# Substitutions in a minibinder against PqqD

The target is coenzyme PQQ synthesis protein D (PqqD) from Desulfitobacteriaceae.

Target sequence: MSSKSERIGLDSCVGRPKELPTAEVGGEVVMMSLDKGKYFALDSVGSRIWELMEKPQTVKEIIQCLLEEYEVDEQTCRNNVLEFLNKLDEEGLMELIEDR

Starting binder: QLVYDEGKSKIKSAEAEFVLKGNILVFRVYISRINKKGKEEFLVSDPVKVKLTEEQRKLYLKNIEKIEESKDEKGRVPVVILDPKYQDLFKKKQ

Co-folded model of the target and the binder:
Amino acid sequence: MSSKSERIGLDSCVGRPKELPTAEVGGEVVMMSLDKGKYFALDSVGSRIWELMEKPQTVKEIIQCLLEEYEVDEQTCRNNVLEFLNKLDEEGLMELIEDR
Amino acid sequence: QLVYDEGKSKIKSAEAEFVLKGNILVFRVYISRINKKGKEEFLVSDPVKVKLTEEQRKLYLKNIEKIEESKDEKGRVPVVILDPKYQDLFKKKQ
């Protein structure tokens, strides 16, 4: 967050980690981070972002989808998406995808 | 009224239980949520079986003592709810 050089930006392409253990019940998804030894669940907007990450997406594309689906200003959306993706990254729940 | 995204449930809490049998991780999740009608629901998943690679199994075993220390009296661990900080500012269109 306070870094001069952010690892994730608007042009970053993000996706789900390969072979992530998950469970689904009643439409809710629970994920396990093997390297952190923790279990995570997502709610509301977080779960929608996770759905969008089923296929690799740029951060800009995720933001655009959310702006079309939610009444929220662009700056708030952008800040929340970046903050959430940084949280996923810290917990081993997302991957940065190379263009090639 | 409770603050929640109308037309979508909201998780109040969740827990997991698990066991490693050979190279198969078996886990089950327990969820408490407020459903679309504003009522509390309790959900239990079927057991999920995940076949771990040798490297995944080593990673799991490296963390096993930490995981075991976090278990409650029923052998369950907390599931962390991980969402955007200000997600309540997002109102679904419709």

All structures here, and all verdicts on whether a substitution strengthens, weakens or preserves binding, are computed rather than measured.

## Candidate 1: Ile11Arg

Binder Ile11, on the first strand, rests against target Glu28 and hydrogen-bonds through its backbone to target Asp43. Ile11Arg is modeled here, and it appears to impair binding.

Arginine finds no lasting partner, and binder Ser9 loses its hydrogen bond to Glu28. Packing probably matters more here than complementary charge. The starting binder remains the incumbent, the best design so far.

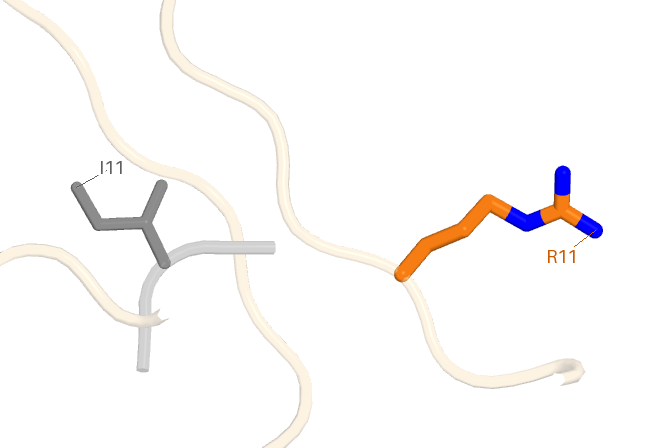
Ile11Arg is overlaid with the old side chain gray and the new orange; target residues, blue in close-ups, are too distant to appear. In every panel, a dashed line is a polar contact in that particular model; the discussion ignores those that don't recur across predictions.

## Candidate 2: Ile11Tyr/Asp83Leu

Ile11 now changes alongside binder Asp83, which contacts target Lys87 and the like-charged Asp43. The Ile11Tyr/Asp83Leu variant is predicted to bind far less tightly than the incumbent.

Leu83 keeps both neighbors without the repulsion, but Tyr11 makes no stable contact, and binder Ser9 and Ile31 release target Glu28. Losing Ile11 again is the likelier problem, though the two effects cannot be separated.

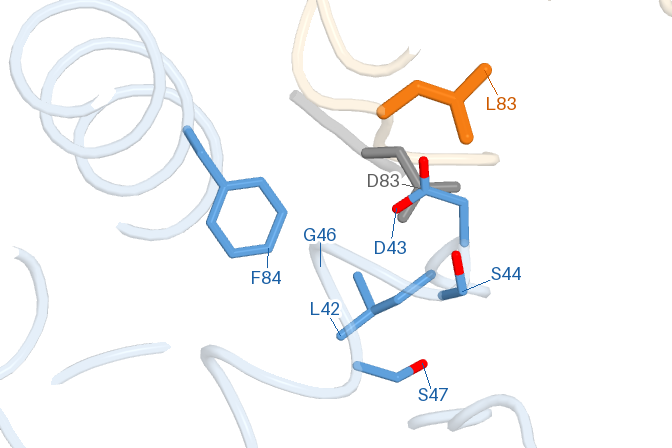
Asp83Leu is shown with target Leu42, Asp43 and Phe84.

## Candidate 3: Leu25Val/Phe27Lys/Val50Ile/Phe90Ile

Binder Phe27 covers target Pro21, Thr22, Ala23 and Tyr39, while Phe90 nestles among target Val45, Tyr70, Val72, Cys77 and Asn80. Binder Leu25 grazes target Met32, and Val50 meets Pro21. If these four substitutions were made, predicted binding would probably be compromised.

Positions 25 and 50 keep similar contacts, but Lys27 and Ile90 scarcely reach the target. Removing two broad aromatic faces is the likely cost, and the incumbent stands.

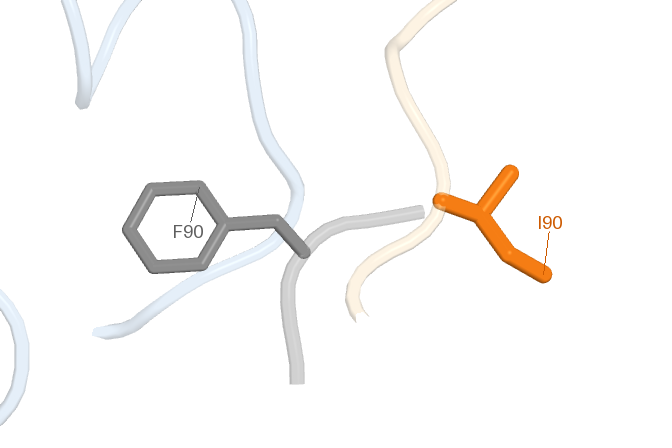
Phe90Ile is overlaid, with no target residue near enough to draw.

## Candidate 4: Phe90Trp

Binder Phe90, in the largely hydrophobic pocket around target Val45 and Cys77, now changes alone. The modeled substitution is Phe90Trp, and it appears to enhance binding.

The larger indole ring keeps all of phenylalanine's partners and also reaches target Leu66. Fuller packing seems to outweigh hydrogen bonds lost elsewhere. This candidate becomes the incumbent.

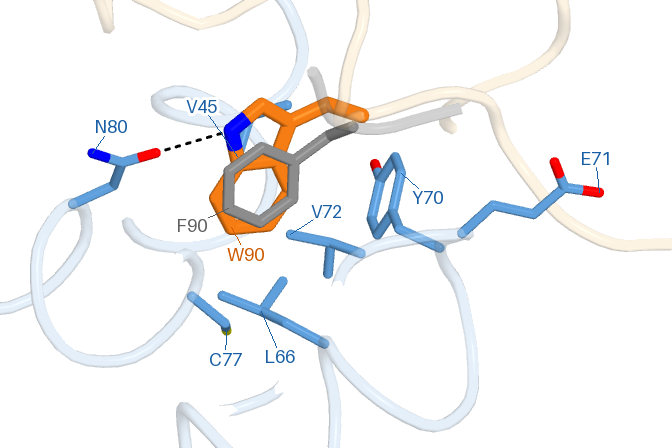
Phe90Trp is shown among target Val45, Leu66, Tyr70 and Cys77.

## Candidate 5: Phe27Trp/Ile67Leu/Asp83Gln/Gln87Met

Binder Phe27 lies on target Thr22, Ala23 and Tyr39, and Ile67 on target Gly37. Binder Asp83 and Gln87 sit near target Asp43. This variant is computed to bind more tightly than the incumbent and replaces it.

Trp27 spreads onto target Val30, Met31 and Met32, while Leu67 stays on Gly37. Neutral Gln83 hydrogen-bonds to the target backbone at Val45 and Gly46, and Met87 lies against target Val45, Asn80 and Val81. Added burial and relief of charge repulsion may both contribute; no substitution earns sole credit.

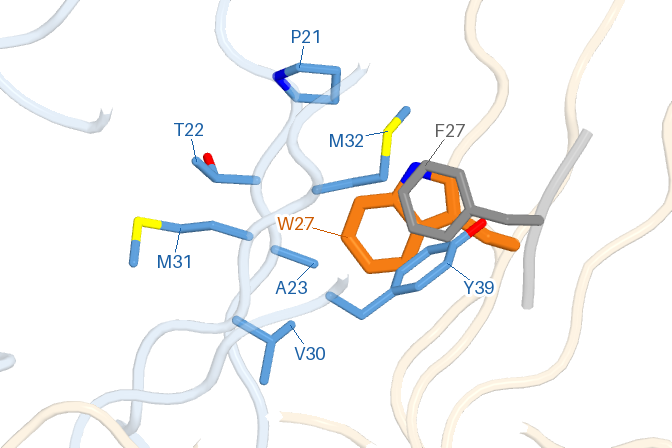
Phe27Trp is shown with target Pro21, Val30, Met32 and Tyr39.

## Candidate 6: Ile31Thr/Leu59Pro/Leu67Phe/Pro84Val

Binder Ile31, Leu59 and Leu67 touch target Val25, Asp35 and Gly37 respectively; Pro84 meets target Phe84 and Lys87. With these substitutions, binding would be expected to suffer severely.

Phe67 and Val84 gain partners, so simple contact loss explains little. Proline at 59, unable to donate a backbone hydrogen bond, may distort the first helix, and binder Ile11 also releases target Asp43. Nothing carries forward.

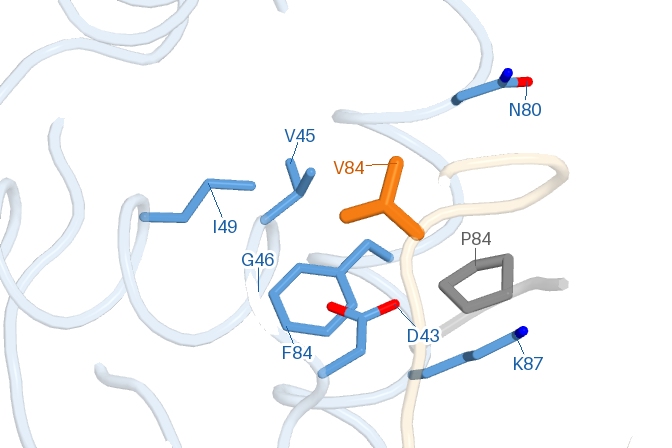
Pro84Val is shown with target Asp43, Val45, Asn80 and Phe84.

## Candidate 7: Asn63His/Tyr86Gln

Binder Asn63 hydrogen-bonds to the target backbone at Leu34 and Asp35, while Tyr86 contacts target Asn80 and Glu83. Modeling Asn63His/Tyr86Gln suggests enhanced binding, giving a new incumbent.

His63 keeps the Asp35 bond and lies along the target loop through Gly37. Gln86 gives up Glu83 but hydrogen-bonds to Asn80. Either change, or both, may improve the fit to these polar surfaces.

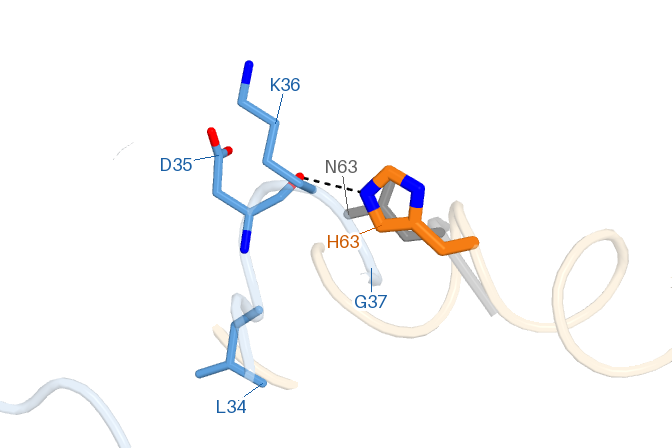
Asn63His is shown beside target Leu34, Asp35, Lys36 and Gly37.

## Candidate 8: Lys8Asp

Binder Lys8, in a loop, only brushes target Ser44, Val45 and Tyr70. The Lys8Asp variant is predicted to bind about as tightly as the incumbent, which stays.

Asp8 hydrogen-bonds to Ser44, but binder Ser9 and Gln86 each lose a hydrogen bond, perhaps canceling the gain.

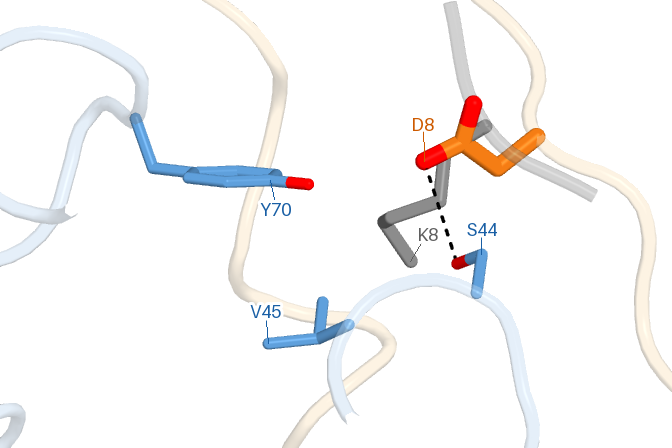
Lys8Asp is shown with target Ser44, Val45 and Tyr70.

## Candidate 9: Lys8Glu

The same loosely engaged lysine becomes a longer acid. If Lys8Glu were made, predicted binding would probably be little changed.

Glu8 leans on target Ser44 and is not retained. Since two charge reversals matter so little, this position seems peripheral.

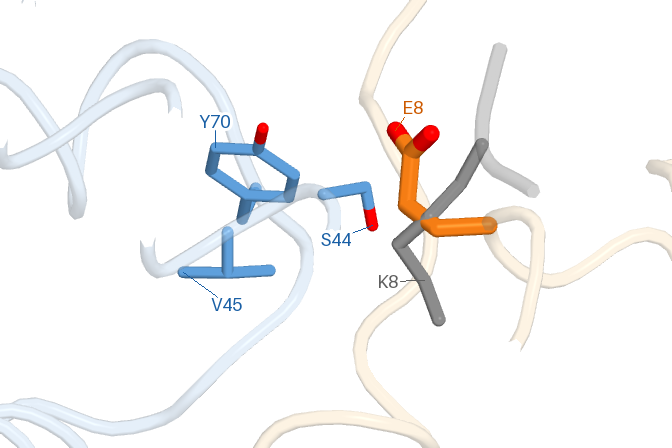
Lys8Glu is shown with target Ser44, Val45 and Tyr70.

## Candidate 10: Trp27Phe/Leu59Ala/Val79Ile/Val80Glu

Binder Trp27 covers the patch around target Met31, Leu59 touches target Leu34 and Asp35, and Val79 and Val80 follow the target strand from Tyr39 to Ala41. Modeled together, these substitutions appear to impair binding greatly.

Phe27 loses Met31 among other partners, and Ala59 disengages. Ile79 keeps its neighbors; Glu80 preserves the backbone pairing but approaches target Glu91. Lost packing and repulsion between acids plausibly combine, and the incumbent stays.

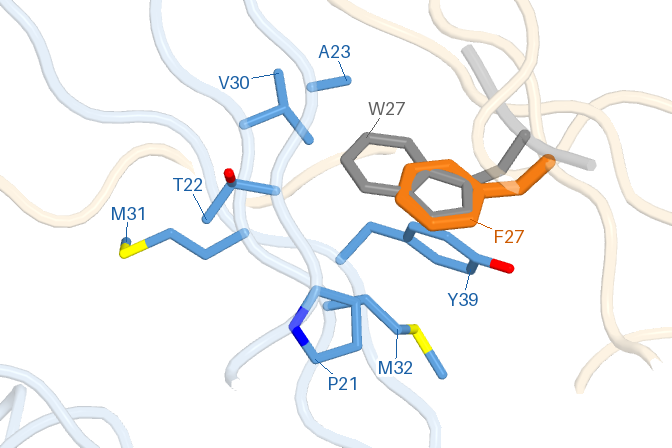
Trp27Phe is shown with target Pro21, Met31, Met32 and Tyr39.

## Candidate 11: Val79Leu/Gln83Leu/Lys91Arg/Lys92Tyr

Binder Val79 contacts target Tyr39 through Ala41, Gln83 bonds to target Val45 and Gly46, and Lys91 and Lys92 meet target Glu71 and Tyr70. This variant is computed to bind much less tightly than the incumbent.

Leu79 loses Phe40 and Ala41, and leucine at 83 cannot supply glutamine's hydrogen bonds. These losses are the likelier causes, since Arg91 and Tyr92 keep their partners.

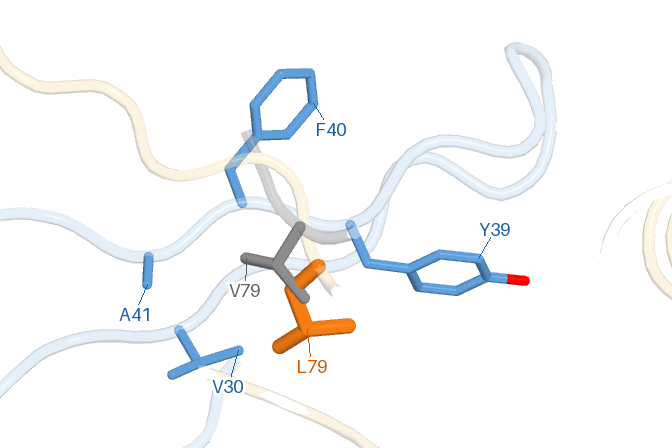
Val79Leu is shown with target Val30, Tyr39, Phe40 and Ala41.

## Candidate 12: Val50Ile/Tyr60Phe

Binder Val50 touches target Pro21; Tyr60 touches target Leu34 and hydrogen-bonds to Tyr39. With Val50Ile/Tyr60Phe, binding would be expected to stay about the same.

Ile50 still meets Pro21, while Phe60 trades the hydrogen bond for contact with target Met32. The exchange seems roughly even, and neither substitution is kept.

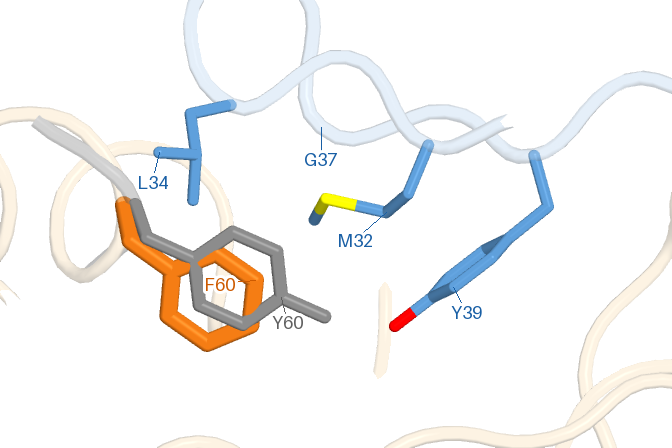
Tyr60Phe is shown with target Met32, Leu34 and Tyr39.

## Candidate 13: Leu59Phe/Leu67Ala/Val79Ile/Lys93Trp

Binder Leu59 rests on target Leu34 and Asp35, and Leu67 skims target Gly37. Binder Val79 lines the target's Tyr39 strand, and Lys93 spans target Leu67 through Glu71. In the model, this combination appears to weaken binding sharply.

Ile79 and Trp93 keep their partners, but Phe59 makes only glancing contact, Ala67 detaches, and binder His63 loses Asp35. The first helix may sit less well against the target loop. The incumbent remains.

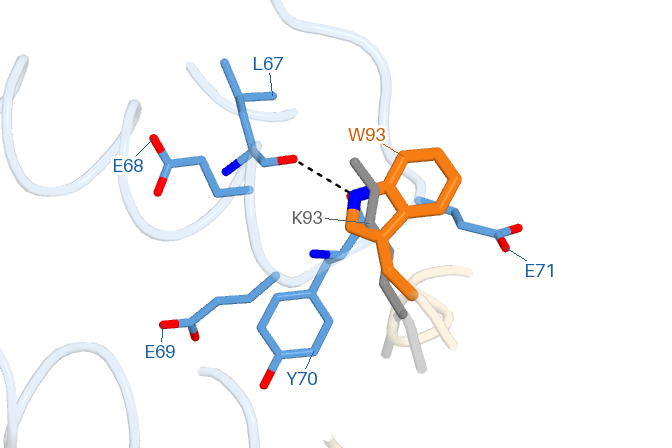
Lys93Trp is shown along target Leu67 through Glu71.

## Candidate 14: Ser9Asn/Leu59Arg

Binder Ser9 hydrogen-bonds to target Glu28 and Ser44, and Leu59 contacts target Leu34 and Asp35. The Ser9Asn/Leu59Arg variant is predicted to bind roughly as tightly as the incumbent, which stays.

Asn9 keeps only the backbone bond to Ser44, and Arg59 only Asp35. The serine's bond to Glu28 therefore looks dispensable.

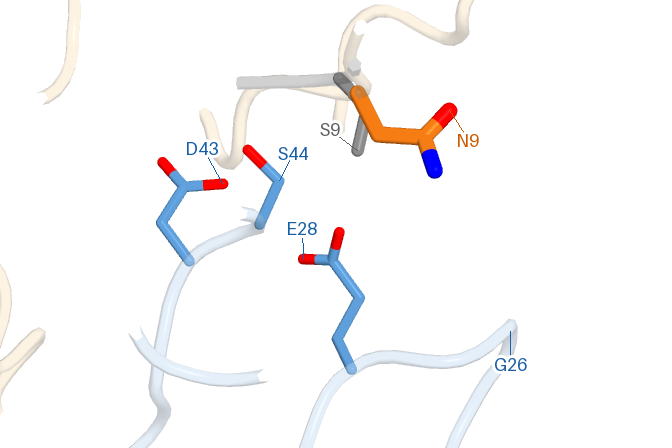
Ser9Asn is shown with target Glu28, Asp43 and Ser44.

## Candidate 15: Val79Gln/Ile81Leu

Binder Val79 sits against target Tyr39, Phe40 and Ala41, the last of which binder Ile81 just reaches. If Val79Gln/Ile81Leu were made, predicted binding would probably be badly compromised.

Leu81 settles onto Ala41, but Gln79 retains only Tyr39, which loses contacts with binder Tyr60 and Val77. A longer, polar side chain likely suits this hydrophobic spot poorly. The pair is dropped.

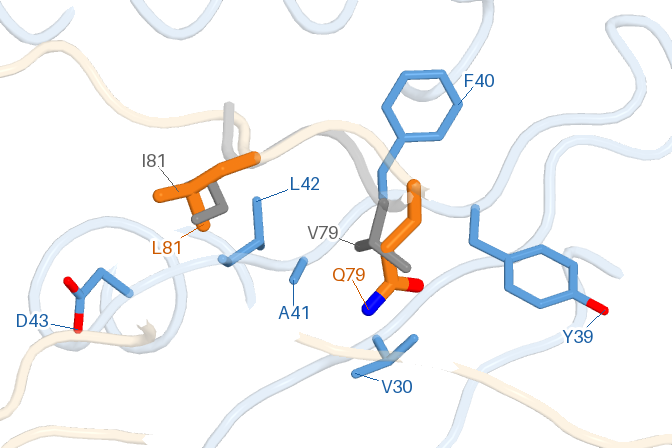
Val79Gln/Ile81Leu is shown with target Val30 and Tyr39 through Asp43.

## Candidate 16: Leu82Phe

Binder Leu82 touches target Phe40 and Leu42 and pairs backbones with target Ala41. Leu82Phe is modeled here, and it appears to leave binding essentially unaffected.

The ring additionally reaches target Phe84, Lys87 and Leu88, but binder Pro84 and Met87 each lose a partner. Packing may simply be redistributed, and the incumbent stands.

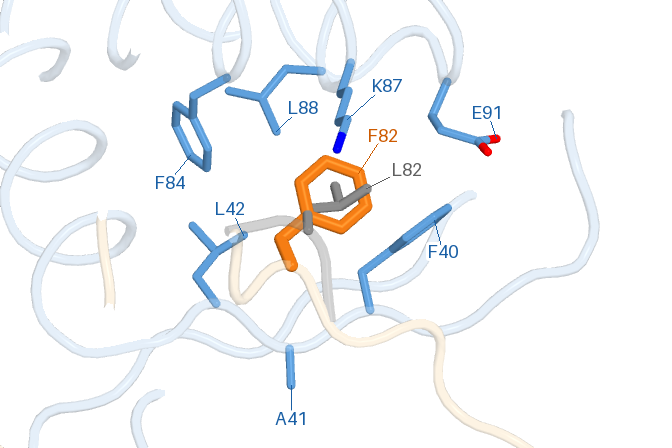
Leu82Phe is shown with target Phe40, Phe84, Lys87 and Leu88.

## The resulting design

Candidate 7 is the overall best, predicted with a confident interface to bind far better than the start. It carries Phe27Trp/Asn63His/Ile67Leu/Asp83Gln/Tyr86Gln/Gln87Met/Phe90Trp.

Final binder: QLVYDEGKSKIKSAEAEFVLKGNILVWRVYISRINKKGKEEFLVSDPVKVKLTEEQRKLYLKHIEKLEESKDEKGRVPVVILQPKQMDLWKKKQ

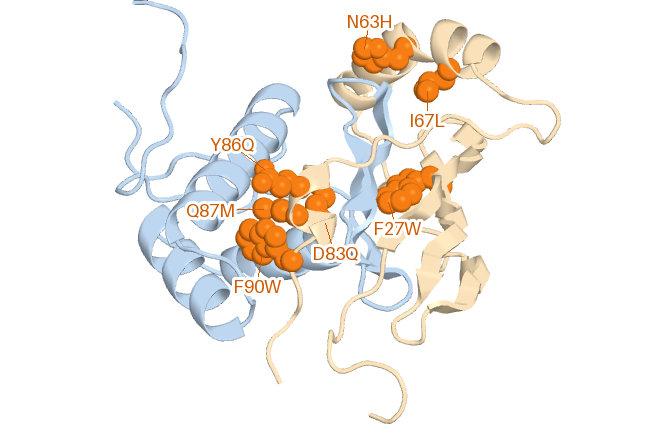
The final complex shows the target in pale blue, the binder in pale orange and substituted side chains as orange spheres.

## What PqqD wants from a binder

The predictions favor large aromatics at two binder positions: tryptophan at 90, reaching target Leu66, and at 27, covering target Val30 through Met32. Only the first was tested alone.

They also favor isoleucine at binder position 11 and compact valines at 79 and 80 along the target's Tyr39 strand. Grouped substitutions support hydrogen-bonding side chains at 63, 83 and 86, and hydrophobic methionine at 87. Positions 8, 9, 50, 60 and 82 tolerate some change.

The predictions argue against shrinking the aromatic anchors, putting arginine or tyrosine at 11, lengthening the side chain at 79, introducing proline into the first helix, or placing acids beside target Asp43 and Glu91, although most of these warnings come from combined substitutions.